# Shaping a nanobody against a YlbF family regulator

How can one binder satisfy exposed hydrophobic side chains, hydrogen-bonding amides and charges of both signs? All lie side by side on the helical surface of this bacterial YlbF family regulator. Covering a hydrophobic group is generally favorable, but burying a polar one costs energy unless a partner replaces the water it loses.

Target sequence: MSDSEMKEAIKEFADKIMASDTYKEYLYQREKIKKQPELYDKVNEFRQRNFELQNETDGEDLFDRMDAFEKEYEKFRENPLVDDFLRAELSFCRLMQEVDLLLAQAIDFEL

Starting nanobody: QVQLQESGGGLVQPGGSLRLSCAASGFTLSIAGMYWVRQAPGEGREWVSVIHWLDGNTYYADSVKGRFTIARDNVKNTLYLLMDSLKSDDTAVYYCAAARDPNARMRDLDHWGQGTQVTVSS

Backbone model:
Amino acid sequence: MSDSEMKEAIKEFADKIMASDTYKEYLYQREKIKKQPELYDKVNEFRQRNFELQNETDGEDLFDRMDAFEKEYEKFRENPLVDDFLRAELSFCRLMQEVDLLLAQAIDFEL
Amino acid sequence: QVQLQESGGGLVQPGGSLRLSCAASGFTLSIAGMYWVRQAPGEGREWVSVIHWLDGNTYYADSVKGRFTIARDNVKNTLYLLMDSLKSDDTAVYYCAAARDPNARMRDLDHWGQGTQVTVSS
């Protein structure tokens, strides 16, 4: 098989991914939330806070702070721009992980 | 089979630098959340840094922010942690880990390496 034949097959495969509802929804939601950069920045801030909270080891009210963060995050996700983006992102992550697994299985690679 | 293998640890003096590497095999690291986690003697595991795989955004624990840099090389399928201005508090075994959930918590990390020792000795 020539290099150009392999590249053409890869392009056709990528076109199938790009035609999927999952990819289209992710791209749409990503572009939509990025047009509100303050909101997109807040998504990233919540991710940072989620990581930092898991490293906290002191304070008499740690469970109260964890509970307050979860409630604040749930309220933040009531914004449909945020919630739609995060759901679309997760769905696309799952699609690409499945593609990776299926490709390995199809060529009989041990993952 | 999925494997993560860390390297680059060692003994350094305070203020020194190290570059840790994590070679991934059995999966493509650019489609997983990739993490550096450390464990000091007698302590629990601490999240150090993460790179979010879709947008490449990076996040750092406050204890290392400004001193450590996480990076990935998708061609080599390798994750890096560039460590500058090392302090004795940074002494730990450093693990690379992966999760399929882009917002995974430490208990949800699916794959772990064996760890590499970093010792910052005065």

Every structure here is computed, as is every verdict on whether a change strengthens, weakens or maintains binding; nothing is measured. Residues are numbered sequentially along each chain, not by an antibody scheme.

At the start, the binder's first loop, CDR1, meets target M96, Q97 and D100. CDR2 spans target N44, R47 and C93, while CDR3 reaches target Q54, E70 and L90. Binder Y35, W47 and V50 gather around target F51. Each design changes the baseline, meaning the best binder so far.

## R to P at position 105

In CDR3, R105 hydrogen-bonds to target N50, rests against Q54 and forms a salt bridge with E70. What happens with proline there?

Predicted binding is about the same, and the baseline stays. Proline keeps only the contact with target Q54, while binder W53 gains one with target F92. Arginine's polar bonds may barely repay the cost of shedding water.

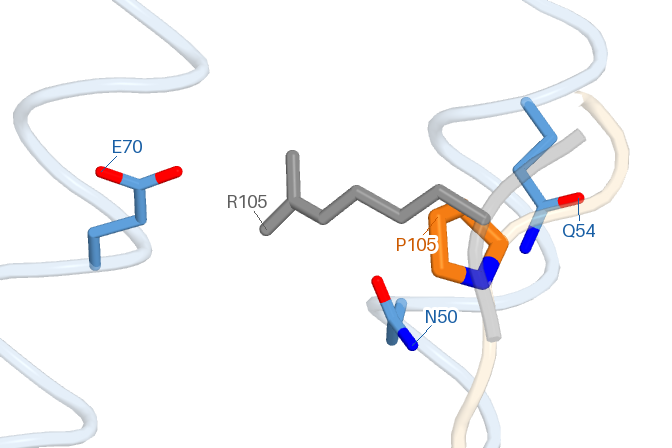
R to P at position 105 near target N50, Q54 and E70, with the old side chain gray, the new one orange and target residues blue. Here and below, any dashes link polar atoms that lie close in one sampled model; the text goes by what most predictions agree on, which may be fewer bonds.

## A to V at position 104, R to Y at position 105

Binder A104 only grazes target Q54, while R105 reaches target N50, Q54 and E70. How do valine and tyrosine compare?

The design is roughly level by the score and is not kept. Valine still grazes target Q54, and tyrosine lies against it without arginine's polar bonds. A new salt bridge from binder D101 to target R94 may offset the losses.

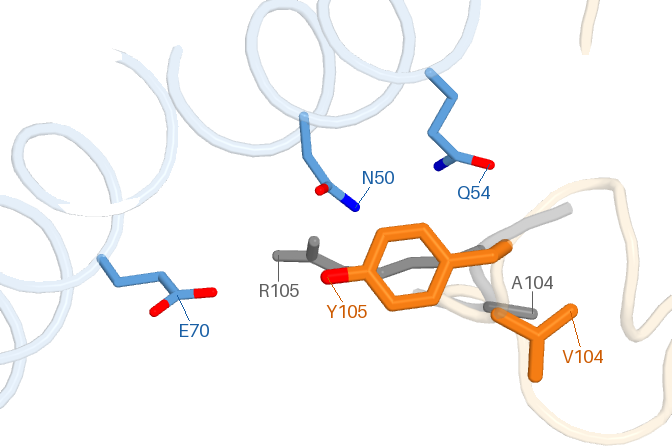
A to V at position 104 and R to Y at position 105, with target N50, Q54 and E70.

## L to F at position 54, R to I at position 105

CDR2's L54 sits against target E89, F92 and C93. What if it becomes phenylalanine while isoleucine replaces R105, the partner of target E70?

The modelled interaction holds about steady, leaving the baseline in place. Phenylalanine touches target Y26, F92 and C93, and isoleucine meets target F69, E70 and Y73. This looks like an even exchange of contacts.

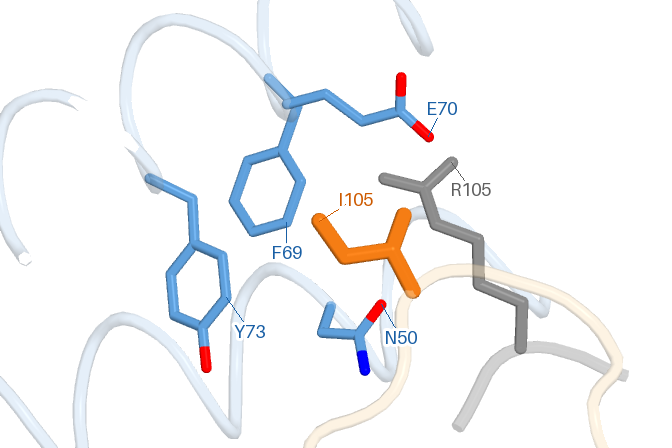
R to I at position 105 near target N50, F69, E70 and Y73, with the old binder laid onto the new pose.

## W to G at position 53, N to L at position 103

CDR2's W53 covers target C93 and M96, and CDR3's N103 skims target R47, N50 and Y73. What do glycine and leucine do?

They give a far poorer predicted binder, with no reliable placement on the target. Losing tryptophan's broad hydrophobic face is a plausible cause, though the leucine may contribute.

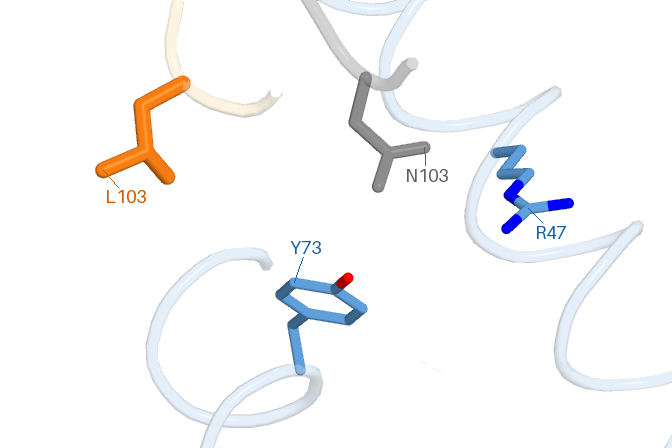
N to L at position 103, overlaid on the earlier pose beside target R47 and Y73.

## T to N at position 28

CDR1's T28 hydrogen-bonds to target D100. How does asparagine fare?

It makes little predicted difference and is not adopted. Asparagine hardly reaches target D100, suggesting that this hydrogen bond adds little to the starting design.

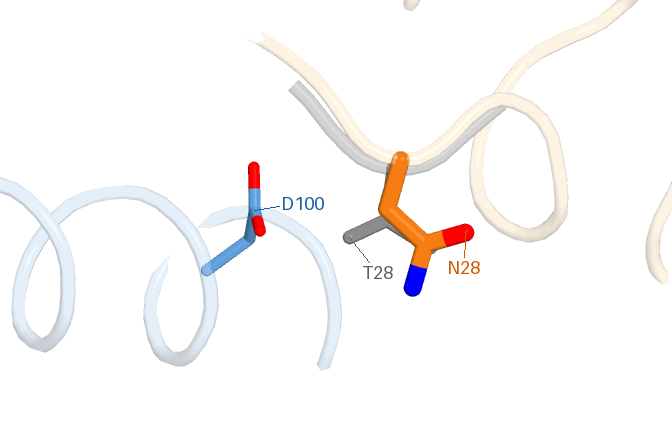
T to N at position 28 beside target D100.

## H to E at position 52, Y to D at position 59

In CDR2, H52 brushes target R47 and E89, while Y59 hydrogen-bonds to target N44 and lies along N44, R47 and Q48. What if both become acidic?

The modelled interface deteriorates sharply, and no dependable pose emerges. Although target R47 is positive, short carboxylates probably cannot replace the rings' packing, and target E89 may repel the glutamate.

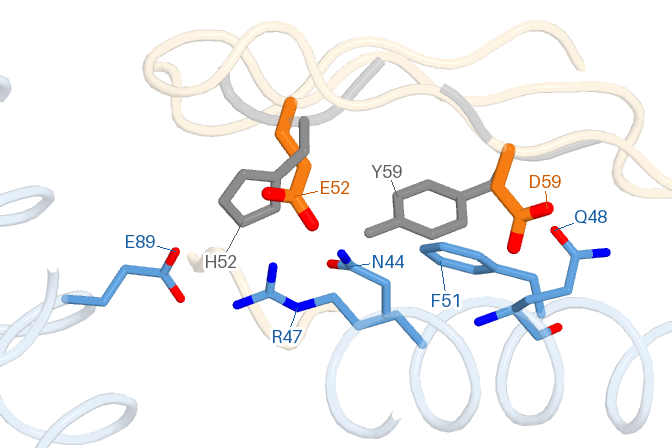
H to E at position 52 and Y to D at position 59, overlaid on the earlier pose with target N44, R47, Q48, F51 and E89.

## H to Y at position 52, M to I at position 106

Binder H52 lightly touches target R47 and E89, and CDR3's M106 bonds to target Q54 through its backbone. What follows from tyrosine and isoleucine?

This is a better predicted binder, and it becomes the baseline. Tyrosine presses against target R47, while isoleucine keeps the backbone bond and adds packing against target Q54. Either closer fit could explain the gain. CDR1's contacts also change: F27 meets target L103, A104 and I107, while binder T28 and I31 lose hydrogen bonds.

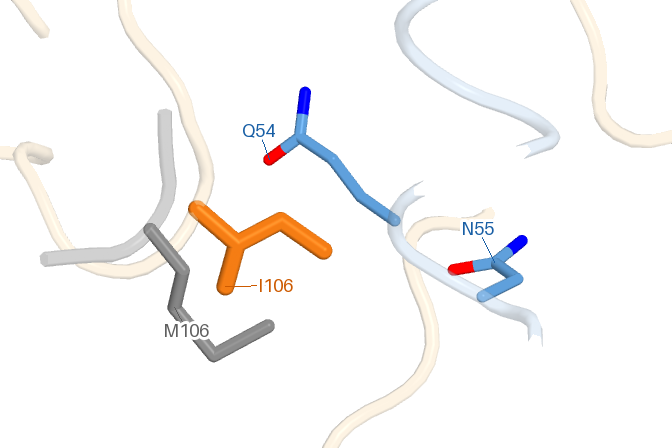
M to I at position 106 beside target Q54 and N55.

## G to L at position 33

CDR1's G33 has no consistent contact with the target. Does leucine there matter?

The modelled interaction gets stronger, and the change is carried forward. Leucine makes no lasting target contact either, but binder Y35 now touches and hydrogen-bonds to target Q54, and binder Y59 reaches target F51. The effect seems indirect, perhaps from steadying the loop or supporting neighboring side chains.

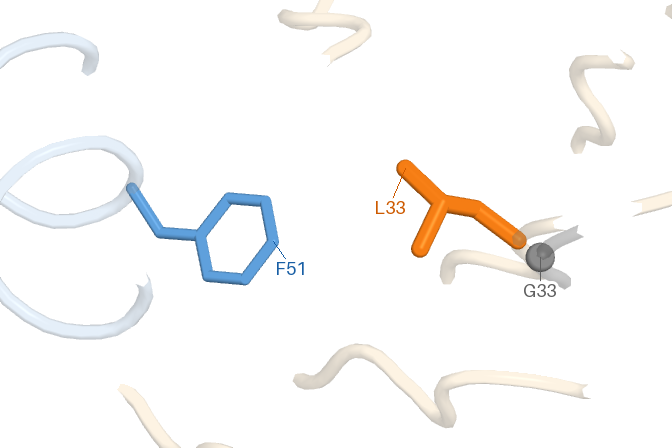
G to L at position 33, with target F51.

## S to L at position 30, N to Q at position 57

CDR1's S30 now contacts target M96, Q97 and D100, hydrogen-bonding to the last. CDR2's N57 bonds to target Y40 and N44. How do the longer leucine and glutamine fit?

The pair is expected to hurt and is dropped. Leucine only skims target M96 and D100, and glutamine scarcely meets target Y40 and N44. The lost hydrogen bonds probably depend on short polar side chains at the proper spacing.

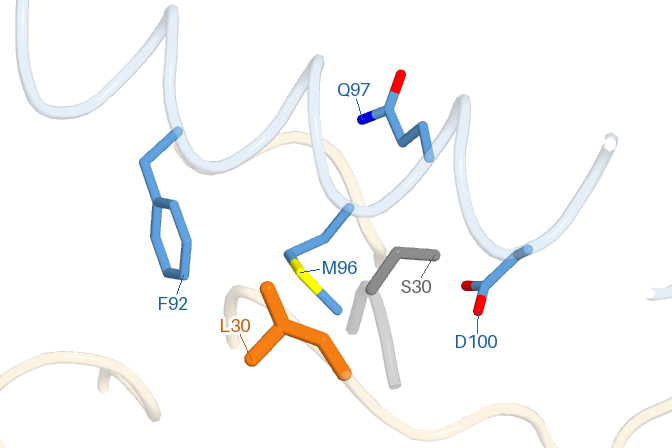
S to L at position 30 near target F92, M96, Q97 and D100.

## Y to H at position 35, R to Y at position 100

CDR1's Y35 touches target F51 and hydrogen-bonds to Q54. CDR3's R100 holds target Q97 and pairs with target D100. What do histidine and tyrosine bring?

The result is inferior by the score. Histidine keeps target F51 but loses Q54, and tyrosine keeps target Q97 but has no charge for the salt bridge. Either loss could be responsible.

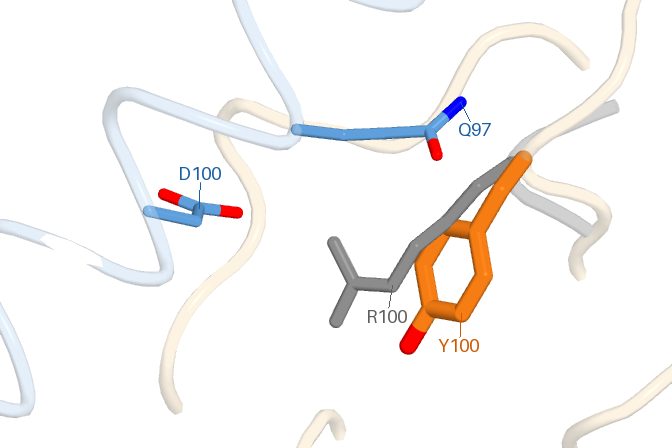
R to Y at position 100 beside target Q97 and D100.

## L to H at position 33, Y to G at position 52

Binder L33 has no regular target partner, whereas Y52 leans on target R47. What if they become histidine and glycine?

The modelled interaction gets much weaker. Neither new residue holds a target contact, and the binder shifts. Removing the ring likely leaves a gap beside target R47, and histidine may also undo leucine's indirect contribution.

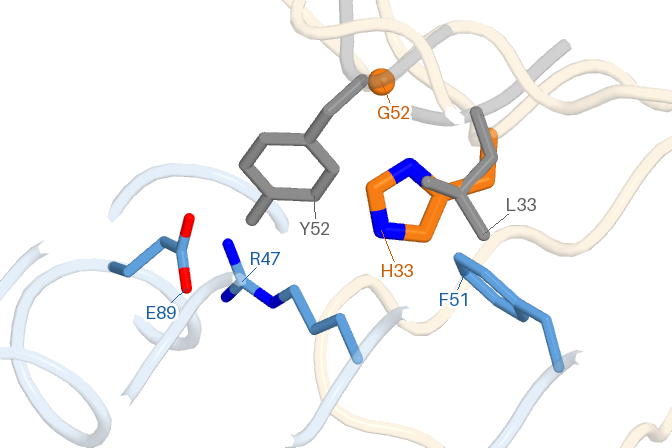
L to H at position 33 and Y to G at position 52, with target R47, F51 and E89.

## L to I at position 29, N to S at position 103

CDR1's L29 bonds to target D100 through its backbone, and CDR3's N103 now lacks a stable contact. What comes of isoleucine and serine?

The modelled interface improves, and both changes join the baseline. Neither residue steadily touches the target. Binder T28 regains hydrogen bonding to target D100 and binder I31 returns to target M96, while binder F27 and S30 give up some packing. CDR1 may sit more comfortably, but these trades do not clearly explain the gain.

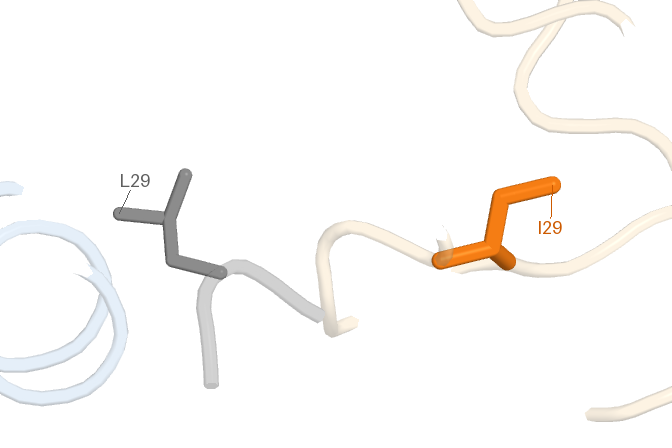
L to I at position 29, with the old binder laid onto the new pose.

## Y to M at position 35, N to W at position 57

Binder Y35 rests on target F51, and binder N57 hydrogen-bonds to target Y40. How do methionine and tryptophan perform?

They make a poorer predicted binder. Methionine still meets target F51, while tryptophan trades the hydrogen bond for packing against target N44. Binder Y59 and Y60 lose their bonds to target N44 and Q48, so the large ring may be crowding its neighbors.

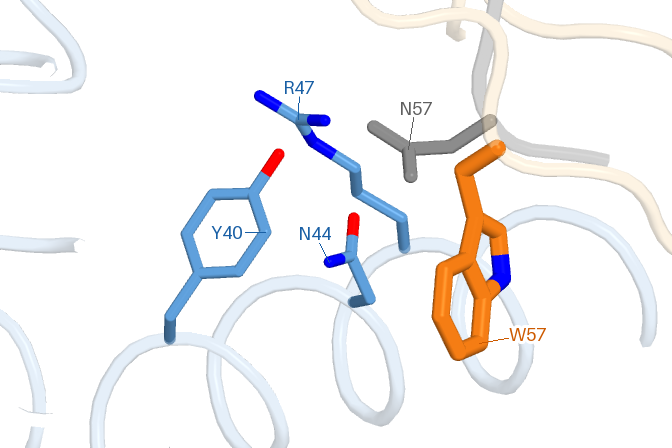
N to W at position 57 near target Y40, N44 and R47.

## Y to N at position 52, R to L at position 105

Binder Y52 now lies against target R47 and F51 and hydrogen-bonds to R47. Binder R105 pairs with target E70. What happens with asparagine and leucine?

The design is far inferior by the score and has no trustworthy pose. Since earlier designs tolerate replacing R105, losing the tyrosine is the likelier cause, though it is not tested alone.

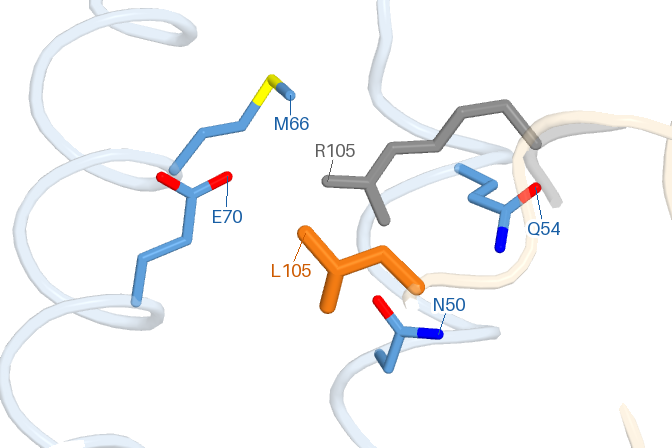
R to L at position 105, overlaid on the earlier pose with target N50, Q54, M66 and E70.

## V to W at position 50, D to Q at position 101

CDR2's V50 touches target F51, and CDR3's D101 forms a salt bridge with target R94. What is the effect of tryptophan and glutamine?

Together they are expected to hurt badly, and the binder cannot be placed with confidence. Tryptophan may overfill the space around target F51, while neutral glutamine forfeits the charge pair. The two effects cannot be separated.

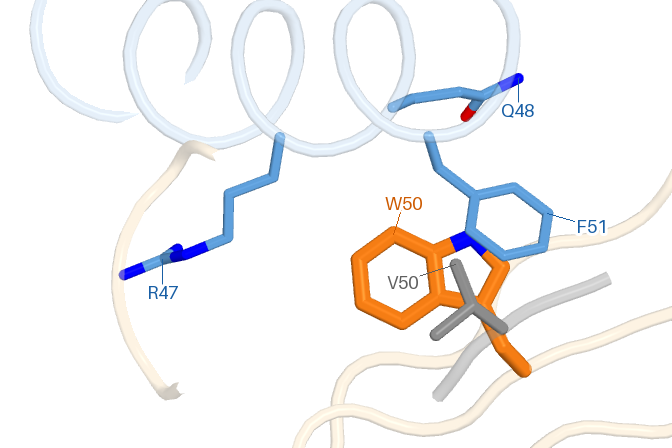
V to W at position 50 near target R47, Q48 and F51.

## Y to F at position 52, I to L at position 106

Binder Y52 engages target R47 and F51, and binder I106 holds target Q54 by packing and a backbone bond. How do their close relatives, phenylalanine and leucine, compare?

The modelled interaction gets weaker. Phenylalanine still touches target R47, but has no hydroxyl to bond with it and loses target F51. Leucine only grazes target Q54. The hydroxyl, isoleucine's branching or both appear to matter.

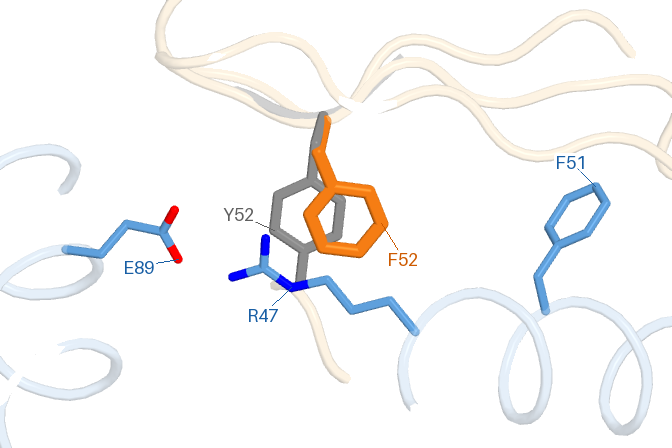
Y to F at position 52 beside target R47, F51 and E89.

## F to W at position 27

CDR1's F27 now just brushes target D100. What does a larger ring do?

The modelled interface deteriorates, so the baseline stands. Tryptophan reaches target L103 and I107, but the pose shifts. Binder T28 loses target D100, and binder I31 loses target M96. The new packing, including some by binder I29 and S30, apparently does not repay that rearrangement.

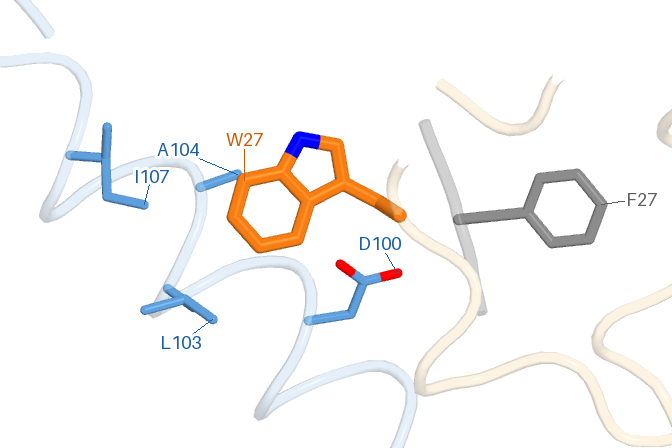
F to W at position 27 near target D100, L103, A104 and I107.

## Which design comes out ahead?

The best carries L to I at position 29, G to L at position 33, H to Y at position 52, N to S at position 103 and M to I at position 106. It is a far better predicted binder than the start, with moderate confidence in its modelled interface.

Final sequence: QVQLQESGGGLVQPGGSLRLSCAASGFTISIALMYWVRQAPGEGREWVSVIYWLDGNTYYADSVKGRFTIARDNVKNTLYLLMDSLKSDDTAVYYCAAARDPSARIRDLDHWGQGTQVTVSS

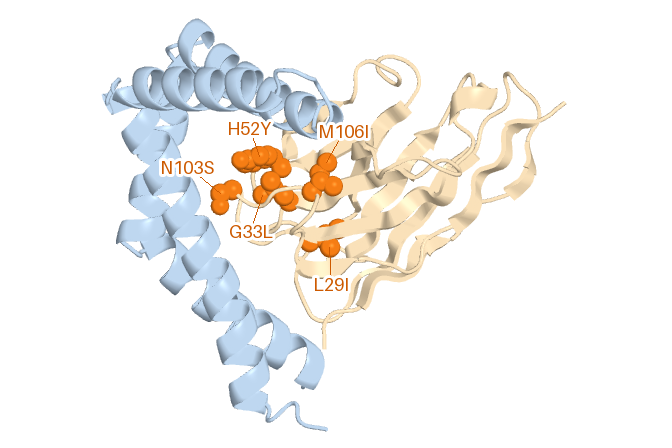
The final complex, with the target pale blue, the binder pale orange and side chains that differ from the start as orange spheres.

## What does this target want from a binder?

The predictions favor a largely aromatic center. Binder Y35, W47, V50, Y52 and Y59 surround target F51, with the last two also hydrogen-bonding to target R47 and N44, respectively. Hydrophobic W53 and L54 on the binder cover the area around target C93. Binder I106 suits target Q54, and leucine at binder position 33 seems to help indirectly.

Around that center, the favored design places short polar side chains, T28 and N57, against target D100 and Y40. Binder D55 pairs with target R30 and K34, and binder D101 with target R94, while binder R100 holds target Q97. Position 105 appears permissive despite its salt bridge.

The predictions discourage small replacements for the rings at binder positions 52, 53 and 59, extra bulk at 27, 30, 50 and 57, and giving up Y35. Apart from position 27, these warnings rest on paired changes, so each residue's share remains an inference.